# Reviewing an antibody Fv against an IS200-like transposase domain

An arginine on a helix of the target is the landmark of this site, with the starting antibody's light chain gathered around it and hydrogen bonding to it. The target is a transposase IS200-like domain-containing protein from the DPANN group. All structures and outcomes here are computed predictions, and none has been measured in an experiment.

Target sequence: MVSMSFEEIKTDARYNWQHVYFVSKKRRRVFLKEKTRAACKAAFEDAAQRFGFEIRELGFGGDYTHVHIMLNVPSRFSMQQTIQIFKSHSASKIFELIPNFLKMYPDREFWSGWRYYGSVGPMTEQVVKEYIRRQDVSQKKLPEFT

Starting Fv: VH: DVQLQESGPSLVKPSQTLSLTCSVTGDSVTSNMWSWIRKFPGNRLEYMGYVDKAGFTSYNPSLKSRISITRDTSKNQYYLDLNSVTTEDTATYYCANGSGNYWGQGTLVTVSA VL: DIVLTQSPATLSVTPGNSVSLSCRASQSLIGALHWYQQKSHESPRLLIKAVSTRASGIPSRFSGSGSGTDFTLSINSVETEDFGMYFCQQAYSNNITFGGGTKLEIK

Backbone model:
């Protein structure tokens, strides 16, 4: 039996994985310190749990200005909503945990306004995971997106 | 299979500190977020706060001056301390993981002179 | 603070019938809305996370829906084991709050 209804295939919704970058406002090197990286990671994990996302991989860029995540996004969310959730929840938590960042960002804007994301299919998942891991130890600059 | 168990006094006098322990089995206390929730008479639930995997805490603002949540990795436990209790703190206290799919059985704490 | 208003406060139902429980938020939650069940003398049990995702082991007769400020828990063909308290919880803000609950009881 070769034919299946589209709805039977649709119930397998595990493949909505996104590779997302978050870049600090003015691309400041906010992730130089381990405490800041731990706070950001904890904030992203908290947001994922609160809103029902799943993070499979997370790494900080070698220039200390950005973080990458590989994120499962439920179909009820747009990518714009998803990115807004992660940015606003993590910024709020980072300022609470590390109040000194209010000196650097007095308007309470921790993240750049740019949105960086791309879909990850199951056949490319391992390649994206390895890229995130290598970025965490390298000095490469954030790629430009069009 | 994760299991949580609350322990501590069932009766505390006003102005004292309420101290509760949650014992965690089947998971490391550093591998999850852990929370305290209480249920007042009349079935009202209140989220008290949590400690995350990195050891950072977040507390209900109405309790922030009185609450402390800590953990002990060697005993695989986490704790609630609530200072300066009043009769309004009488409730059933629950420990739970952050996602809310594992809960202790709850312990009734009465604050009474 | 985000206030969650659950209605009705009590809902009487004959087993086999279907019900809907309402939770209204004082501001948009952007999907950070969870549902819990608590039966008498038991701990709360997570039913639905993030509006519509059933927690592990929850029967398919439970479903959640809604957006913005208005959310619904639906129980299709209520069984006798379903009677008890139902709470919504918002996790949008740092100050996590619960609704006042709906008691589901036998008619």
């Amino acid at each position: 039996m070769v034919s299946m209804s589209f709805e039977e295939i649709k119930t397998d919704a595990r493949y909505n994985w996104q590779h997302v970058y978050f870049v600090s406002k003015k691309r400041r090197r906010v992730f130089l310190k381990e405490k800041t990286r731990a706070a950001c990671k904890a904030a992203f994990e908290d947001a994922a749990q609160r809103f029902g996302f799943e993070i499979r991989e997370l790494g900080f860029g070698g220039d200390y200005t950005h973080v990458h995540i590989m994120l499962n996004v439920p179909s009820r969310f747009s990518m714009q909503q998803t990115i807004q959730i992660f940015k606003s929840h993590s910024a709020s938590k980072i300022f609470e945990l590390i109040p000194n960042f209010l000196k650097m960002y007095p308007d309470r804007e921790f993240w750049s306004g740019w949105r960086y994301y791309g879909s990850v299919g199951p056949m490319t998942e391992q390649v994206v995971k390895e890229y995130i891991r290598r970025q965490d130890v390298s000095q490469k600059k954030l790629p430009e997106f069009t | 299979d994760v299991q949580l168990q609350e322990s501590g006094p069932s009766l505390v006098k006003p102005s004292q500190t309420l101290s509760l322990t949650c014992s965690v089995t089947g998971d490391s206390v550093t591998s999850n977020m852990w929370s305290w929730i209480r249920k007042f008479p009349g079935n009202r639930l209140e989220y008290m706060g949590y400690v995350d995997k990195a050891g950072f805490t977040s507390y209900n603002p109405s309790l922030k001056s009185r609450i402390s949540i800590t953990r002990d990795t060697s005993k695989n436990q986490y704790y609630l301390d609530l200072n300066s209790v009043t009769t309004e703190d009488t409730a059933t206290y629950y420990c739970a993981n952050g996602s809310g799919n594992y809960w202790g059985q709850g312990t009734l704490v009465t604050v009474s002179a | 603070d985000i206030v969650l208003t659950q209605s009705p406060a009590t809902l009487s139902v004959t087993p086999g019938n279907s019900v809907s429980l309402s939770c209204r938020a004082s501001q948009s939650l952007i999907g950070a809305l969870h549902w819990y069940q608590q039966k008498s003398h038991e701990s709360p049990r997570l039913l639905i996370k993030a509006v519509s995702t059933r927690a592990s082991g929850i029967p398919s007769r439970f479903s959640g829906s809604g957006s913005g400020t208005d959310f619904t828990l639906s129980i299709n063909s209520v069984e006798t084991e379903d009677f008890g308290m139902y709470f919504c919880q918002q996790a949008y803000s740092n100050n996590i709050t619960f609704g006042g609950g709906t008691k589901l009881e036998i008619k």

Residues are numbered sequentially along each chain, not by an antibody scheme. The light chain meets that arginine, target Arg50, along with Phe51, Arg76, Ile85 and Ser92. The heavy chain follows the target helix from Ala38 to Gln49 and reaches Lys93 and Leu97. Each step is made on the best design so far, the working design, and compared with it.

## Step 1: heavy-chain F56I

Heavy-chain F56I is predicted to bind worse. In CDR-H2, Phe56 lies against a nonpolar patch formed by target Ala38, Ala39, Ala42 and Leu97. Isoleucine is also hydrophobic, but probably covers these small side chains less well than a flat ring. The variant cannot be placed reliably, and Phe56 stays.

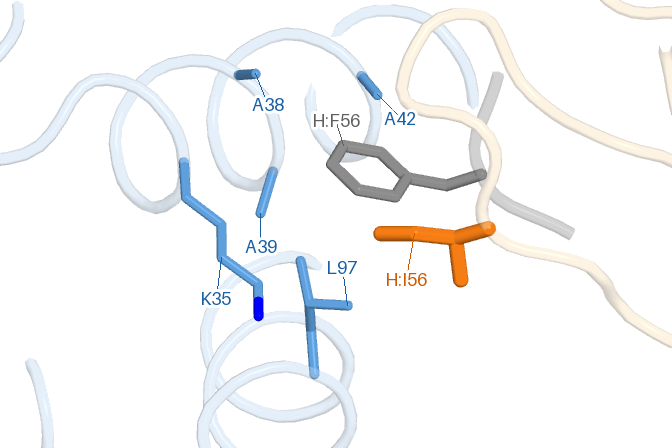
Heavy-chain F56I beside target Ala38, Ala39, Ala42 and Leu97, with the old side chain gray, the new one orange and target residues blue. Throughout, dashed lines are the polar contacts of just the one model drawn; a bond that most other predictions lack is treated as absent in the text.

## Step 2: light-chain K49W

The framework swap K49W in the light chain is expected to reduce affinity. Lys49 has no consistent contact with the target, and the tryptophan variant yields no dependable binding geometry, so contacts do not explain the loss. The swap is dropped.

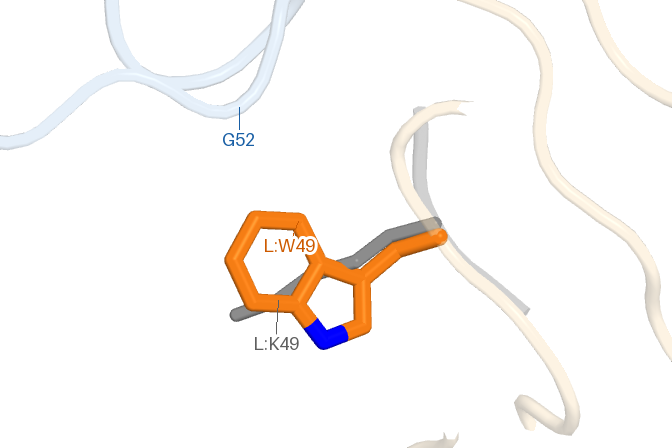
Light-chain K49W, overlaid on the earlier design's pose, near target Gly52.

## Step 3: heavy-chain Y50F/S58K

With heavy-chain Y50F/S58K, both in CDR-H2, the Fv is predicted to bind more weakly. Tyr50 hydrogen bonds to target Asp46 and Lys93, and phenylalanine lacks the hydroxyl for this. Heavy-chain Ser58 has no steady partner, but a lysine there may bring positive charge close to target Lys93. Either swap could be responsible, the new contacts are uncertain, and neither is kept.

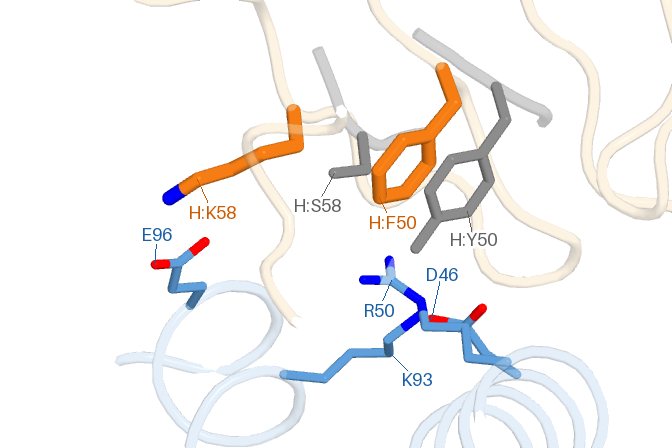
Heavy-chain Y50F/S58K with target Asp46, Arg50, Lys93 and Glu96.

## Step 4: light-chain G31N

Light-chain G31N is predicted to bind worse. Gly31, in CDR-L1, only grazes target Phe51 and Phe77. Asparagine may fit poorly beside those rings or alter the loop's shape, though the modelled complex is too uncertain to say. Glycine remains.

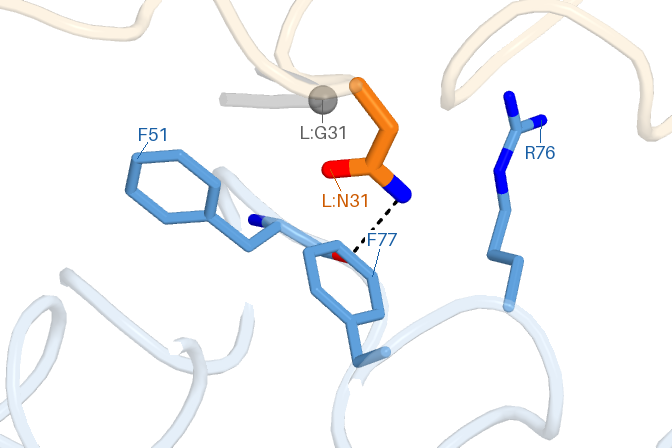
Light-chain G31N with target Phe51, Arg76 and Phe77.

## Step 5: light-chain A91S

Weaker binding is predicted for light-chain A91S. Ala91, in CDR-L3, rests against target Arg50 and hydrogen bonds to it through the backbone. Serine could offer the same backbone bond, but its hydroxyl may lack a partner in this close fit. No trustworthy placement emerges, and the swap is set aside.

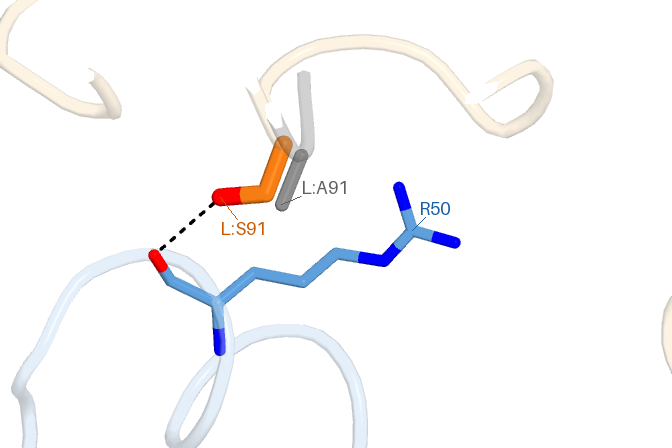
Light-chain A91S beside target Arg50.

## Step 6: heavy-chain F56D

Heavy-chain F56D is expected to reduce affinity. It replaces the ring covering the target's alanines and Leu97 with a short, charged side chain. The new contacts are unresolved, but a carboxylate would probably gain little on this nonpolar patch in return for shedding water. Phe56 is retained.

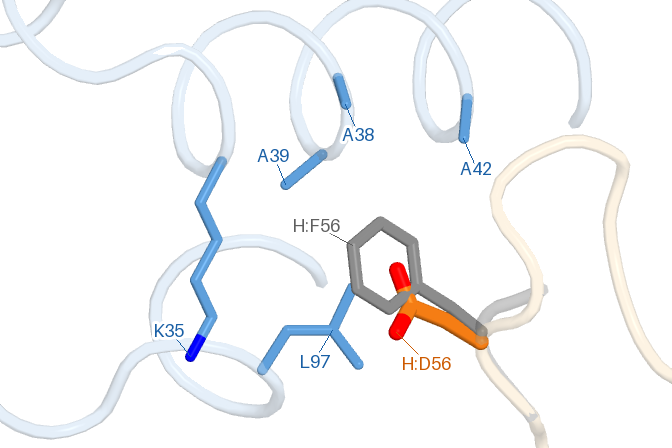
Heavy-chain F56D with target Lys35, Ala38, Ala39, Ala42 and Leu97.

## Step 7: light-chain A91T

The light-chain A91T variant is predicted to bind more weakly, and it has no well-defined position on the target. Threonine, like serine, adds size and a hydroxyl where alanine meets target Arg50. Together the two results suggest a preference for a small nonpolar side chain, and alanine stays.

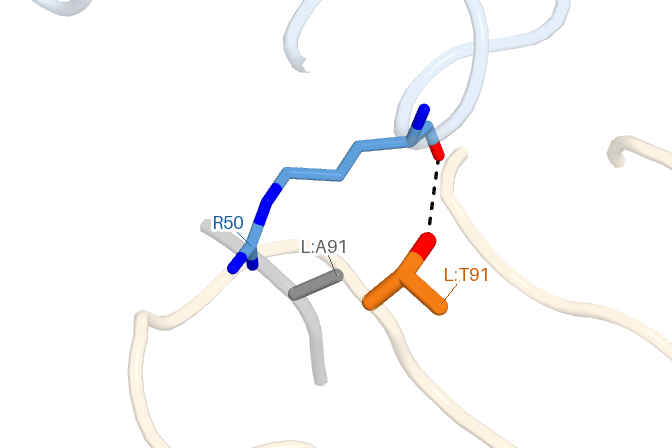
Light-chain A91T beside target Arg50.

## Step 8: heavy-chain F56G / light-chain A50L

Combining heavy-chain F56G with light-chain A50L is expected to reduce affinity. Glycine removes the ring from the nonpolar patch, while leucine adds bulk in CDR-L2, where the Ala50 backbone hydrogen bonds to target Arg76. The complex is not reliably modelled and the two effects cannot be separated. Both swaps are discarded.

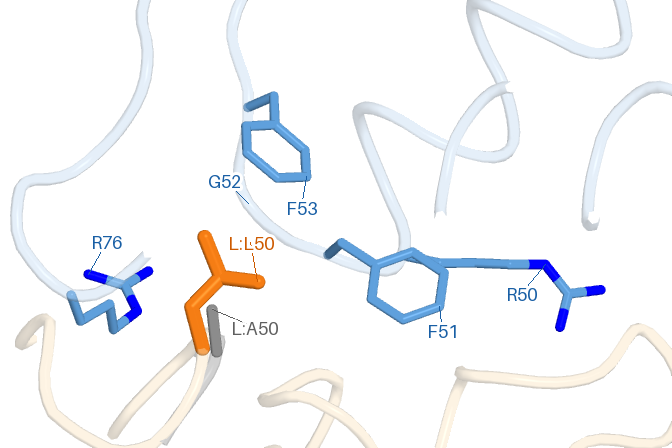
Light-chain A50L, overlaid on the earlier design's pose, with target Arg50, Phe51, Gly52, Phe53 and Arg76.

## Step 9: heavy-chain G98R

Heavy-chain G98R is predicted to bind far more tightly. Gly98, in CDR-H3, hardly reaches target Gln49. Arginine lies along that glutamine, hydrogen bonds to it and forms a salt bridge with target Asp46. Heavy-chain Met33 also gains contact with target Glu45.

The new positive charge sits close to target Arg50, but the pairing with Asp46 and the added contact apparently outweigh any repulsion. G98R enters the working design.

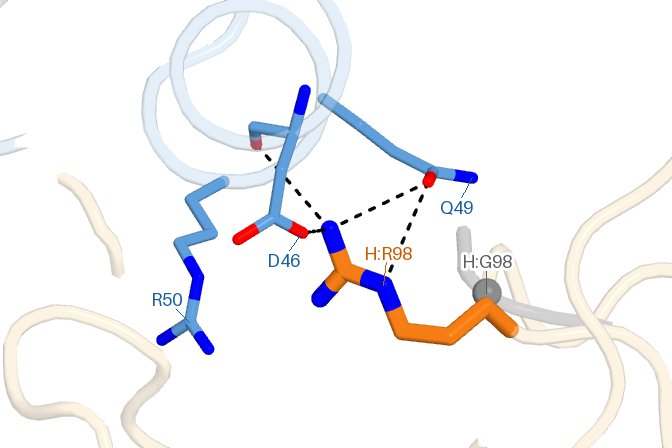
Heavy-chain G98R with target Asp46, Gln49 and Arg50.

## Step 10: heavy-chain D52Y

Heavy-chain D52Y is expected to enhance affinity. Asp52, in CDR-H2, only brushes target Ala42, whereas tyrosine settles against Ala42 and Asp46 and hydrogen bonds to the latter. Replacing a negative charge near a target carboxylate with a ring that can donate a hydrogen bond plausibly explains the gain.

Elsewhere in the heavy chain, Phe56 picks up contact with target Lys35 and Ala38, Ser58 gains a hydrogen bond to target Lys93, and Met33 loses contact with target Glu45 and Asp46. D52Y is carried forward.

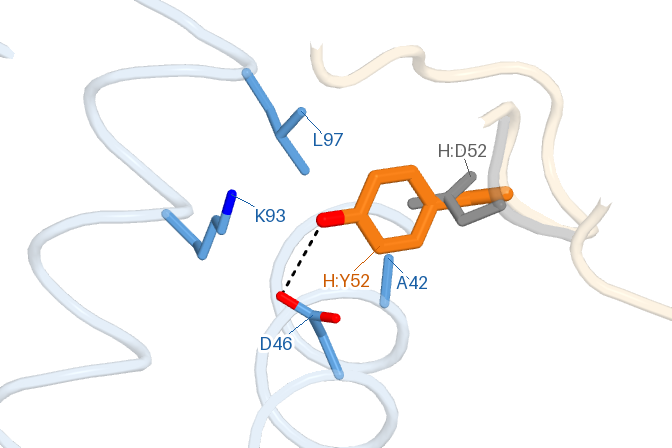
Heavy-chain D52Y with target Ala42, Asp46, Lys93 and Leu97.

## Step 11: heavy-chain Y59L / light-chain A32K

With heavy-chain Y59L and light-chain A32K, the Fv is predicted to bind far worse. Heavy-chain Tyr59, in CDR-H2, only skims target Glu96, while light-chain Ala32, in CDR-L1, sits against target Phe51. A long, charged lysine may crowd that ring, or the tyrosine may help support its own loop. Neither swap is isolated, no reliable complex is found, and both are dropped.

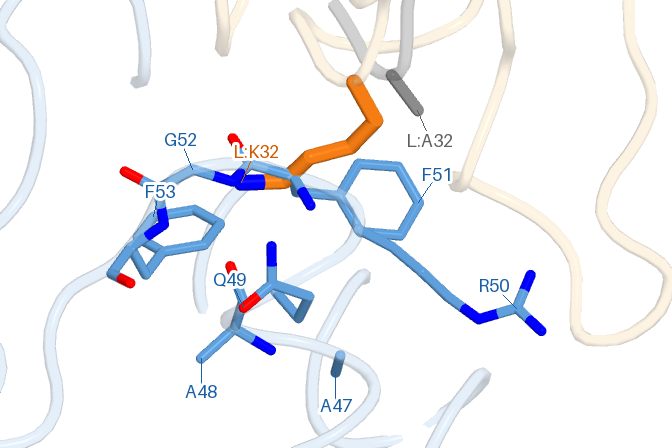
Light-chain A32K, overlaid on the earlier design's pose, with target Ala47 through Phe53.

## Step 12: heavy-chain S99E / light-chain Y92F

Heavy-chain S99E together with light-chain Y92F is predicted to bind better. In the working design, CDR-H3 Ser99 makes only marginal contact with target Gln49. Glutamate lies against that residue and hydrogen bonds to it through the backbone, as serine does in the starting Fv.

In CDR-L3, Phe92 meets target Phe51 just as Tyr92 does, so that contact seems not to need the hydroxyl. The visible change is at target Gln49, but neither swap can take sole credit. Both join the working design.

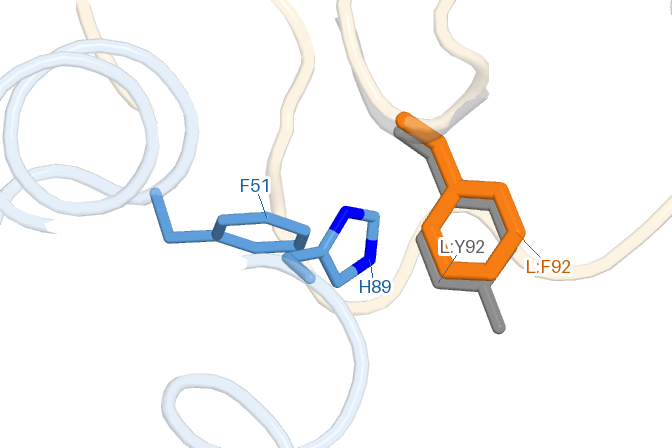
Light-chain Y92F with target Phe51 and His89.

## Step 13: heavy-chain S58G

Heavy-chain S58G is expected to reduce affinity sharply. Ser58 by now hydrogen bonds to target Lys93 and Glu96, and glycine keeps only a faint contact with Lys93.

The neighbours shift too. Heavy-chain Tyr50 and Tyr52 no longer lie against target Asp46, and Tyr50 loses a hydrogen bond to target Arg50. In exchange, heavy-chain Met33 returns to target Glu45 and Asp46, and heavy-chain Tyr52 bonds to that glutamate. The serine hydroxyl thus appears to help seat the whole loop, and it is kept.

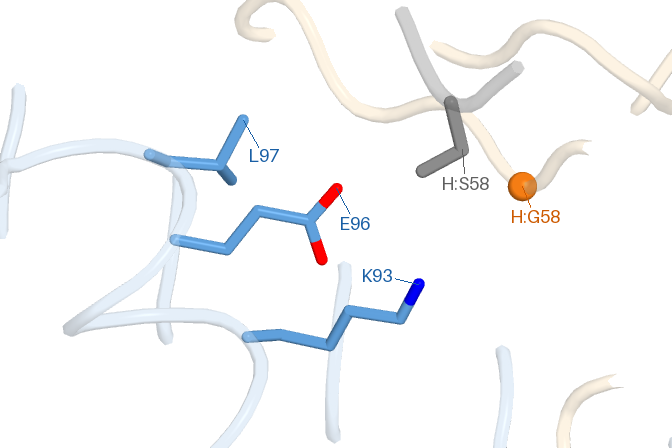
Heavy-chain S58G with target Lys93, Glu96 and Leu97.

## Step 14: heavy-chain Y52V

Heavy-chain Y52V is predicted to bind more weakly. Valine still meets target Ala42 but loses the tyrosine's contact and hydrogen bond with Asp46, which suggests that reach and a hydroxyl matter here.

Target Arg50 gains hydrogen bonds from light-chain Asn94 and the Phe92 backbone, but loses its bond to heavy-chain Tyr50 and its contact with light-chain Ile96. That tyrosine bonds to target Lys93 instead. The working design keeps Tyr52.

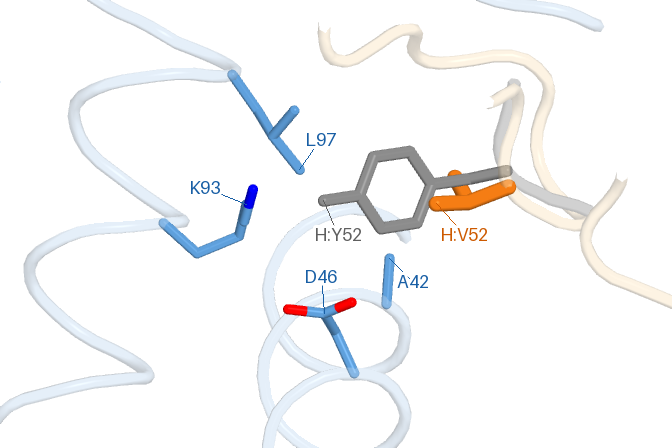
Heavy-chain Y52V with target Ala42, Asp46, Lys93 and Leu97.

## Step 15: heavy-chain A54M

Worse binding is predicted for heavy-chain A54M. Ala54, in CDR-H2, scarcely meets target Ala38, while methionine lies against both Ala38 and Lys41. The added contact does not explain the loss, although restraining a flexible side chain may cost more than it returns. The swap is not adopted.

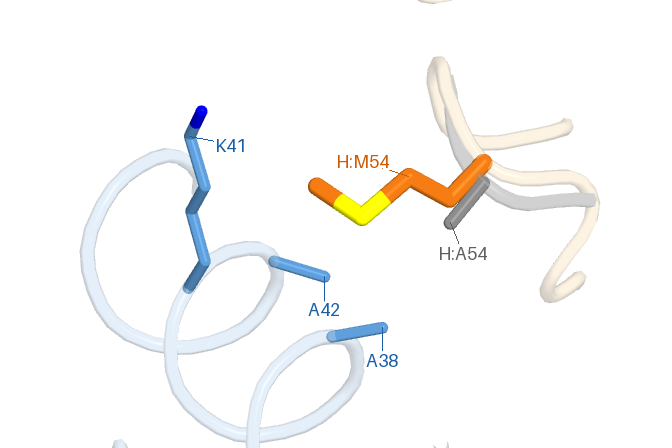
Heavy-chain A54M with target Ala38, Lys41 and Ala42.

## The resulting Fv

The best design carries heavy-chain D52Y/G98R/S99E and light-chain Y92F. It is predicted to bind far better than the starting Fv, and its interface is modelled with confidence.

Final Fv: VH: DVQLQESGPSLVKPSQTLSLTCSVTGDSVTSNMWSWIRKFPGNRLEYMGYVYKAGFTSYNPSLKSRISITRDTSKNQYYLDLNSVTTEDTATYYCANREGNYWGQGTLVTVSA VL: DIVLTQSPATLSVTPGNSVSLSCRASQSLIGALHWYQQKSHESPRLLIKAVSTRASGIPSRFSGSGSGTDFTLSINSVETEDFGMYFCQQAFSNNITFGGGTKLEIK

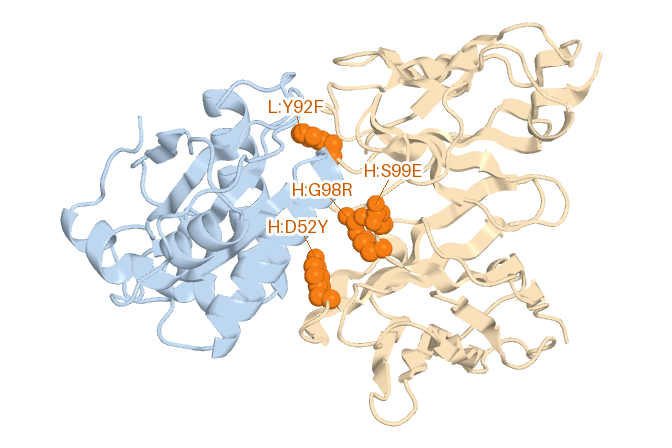
The whole final complex, with the target pale blue, the binder pale orange and side chains that differ from the start as orange spheres.

## What this target wants from a binder

The predictions favor long, hydrogen-bonding side chains around target Asp46 and Gln49. Heavy-chain Arg98 reaches both, and heavy-chain Tyr50 and Tyr52 also bond to the aspartate. Nearby, they favor an aromatic ring at heavy-chain position 56 over target Ala38, Ala39 and Leu97, and a serine at heavy-chain position 58 for target Lys93 and Glu96.

On the light chain, the favored design fits closely around target Arg50 and Phe51, using small Ala32 and Ala91, nonpolar Ile96, an aromatic ring at position 92 and backbone hydrogen bonds.

The predictions argue against replacing heavy-chain Phe56 with a smaller or charged residue, shortening heavy-chain Tyr52, or stripping the side chain from heavy-chain Ser58. They also discourage the larger side chains tried alone at light-chain positions 31, 49 and 91 and at heavy-chain position 54, where more contact still comes with weaker predicted binding.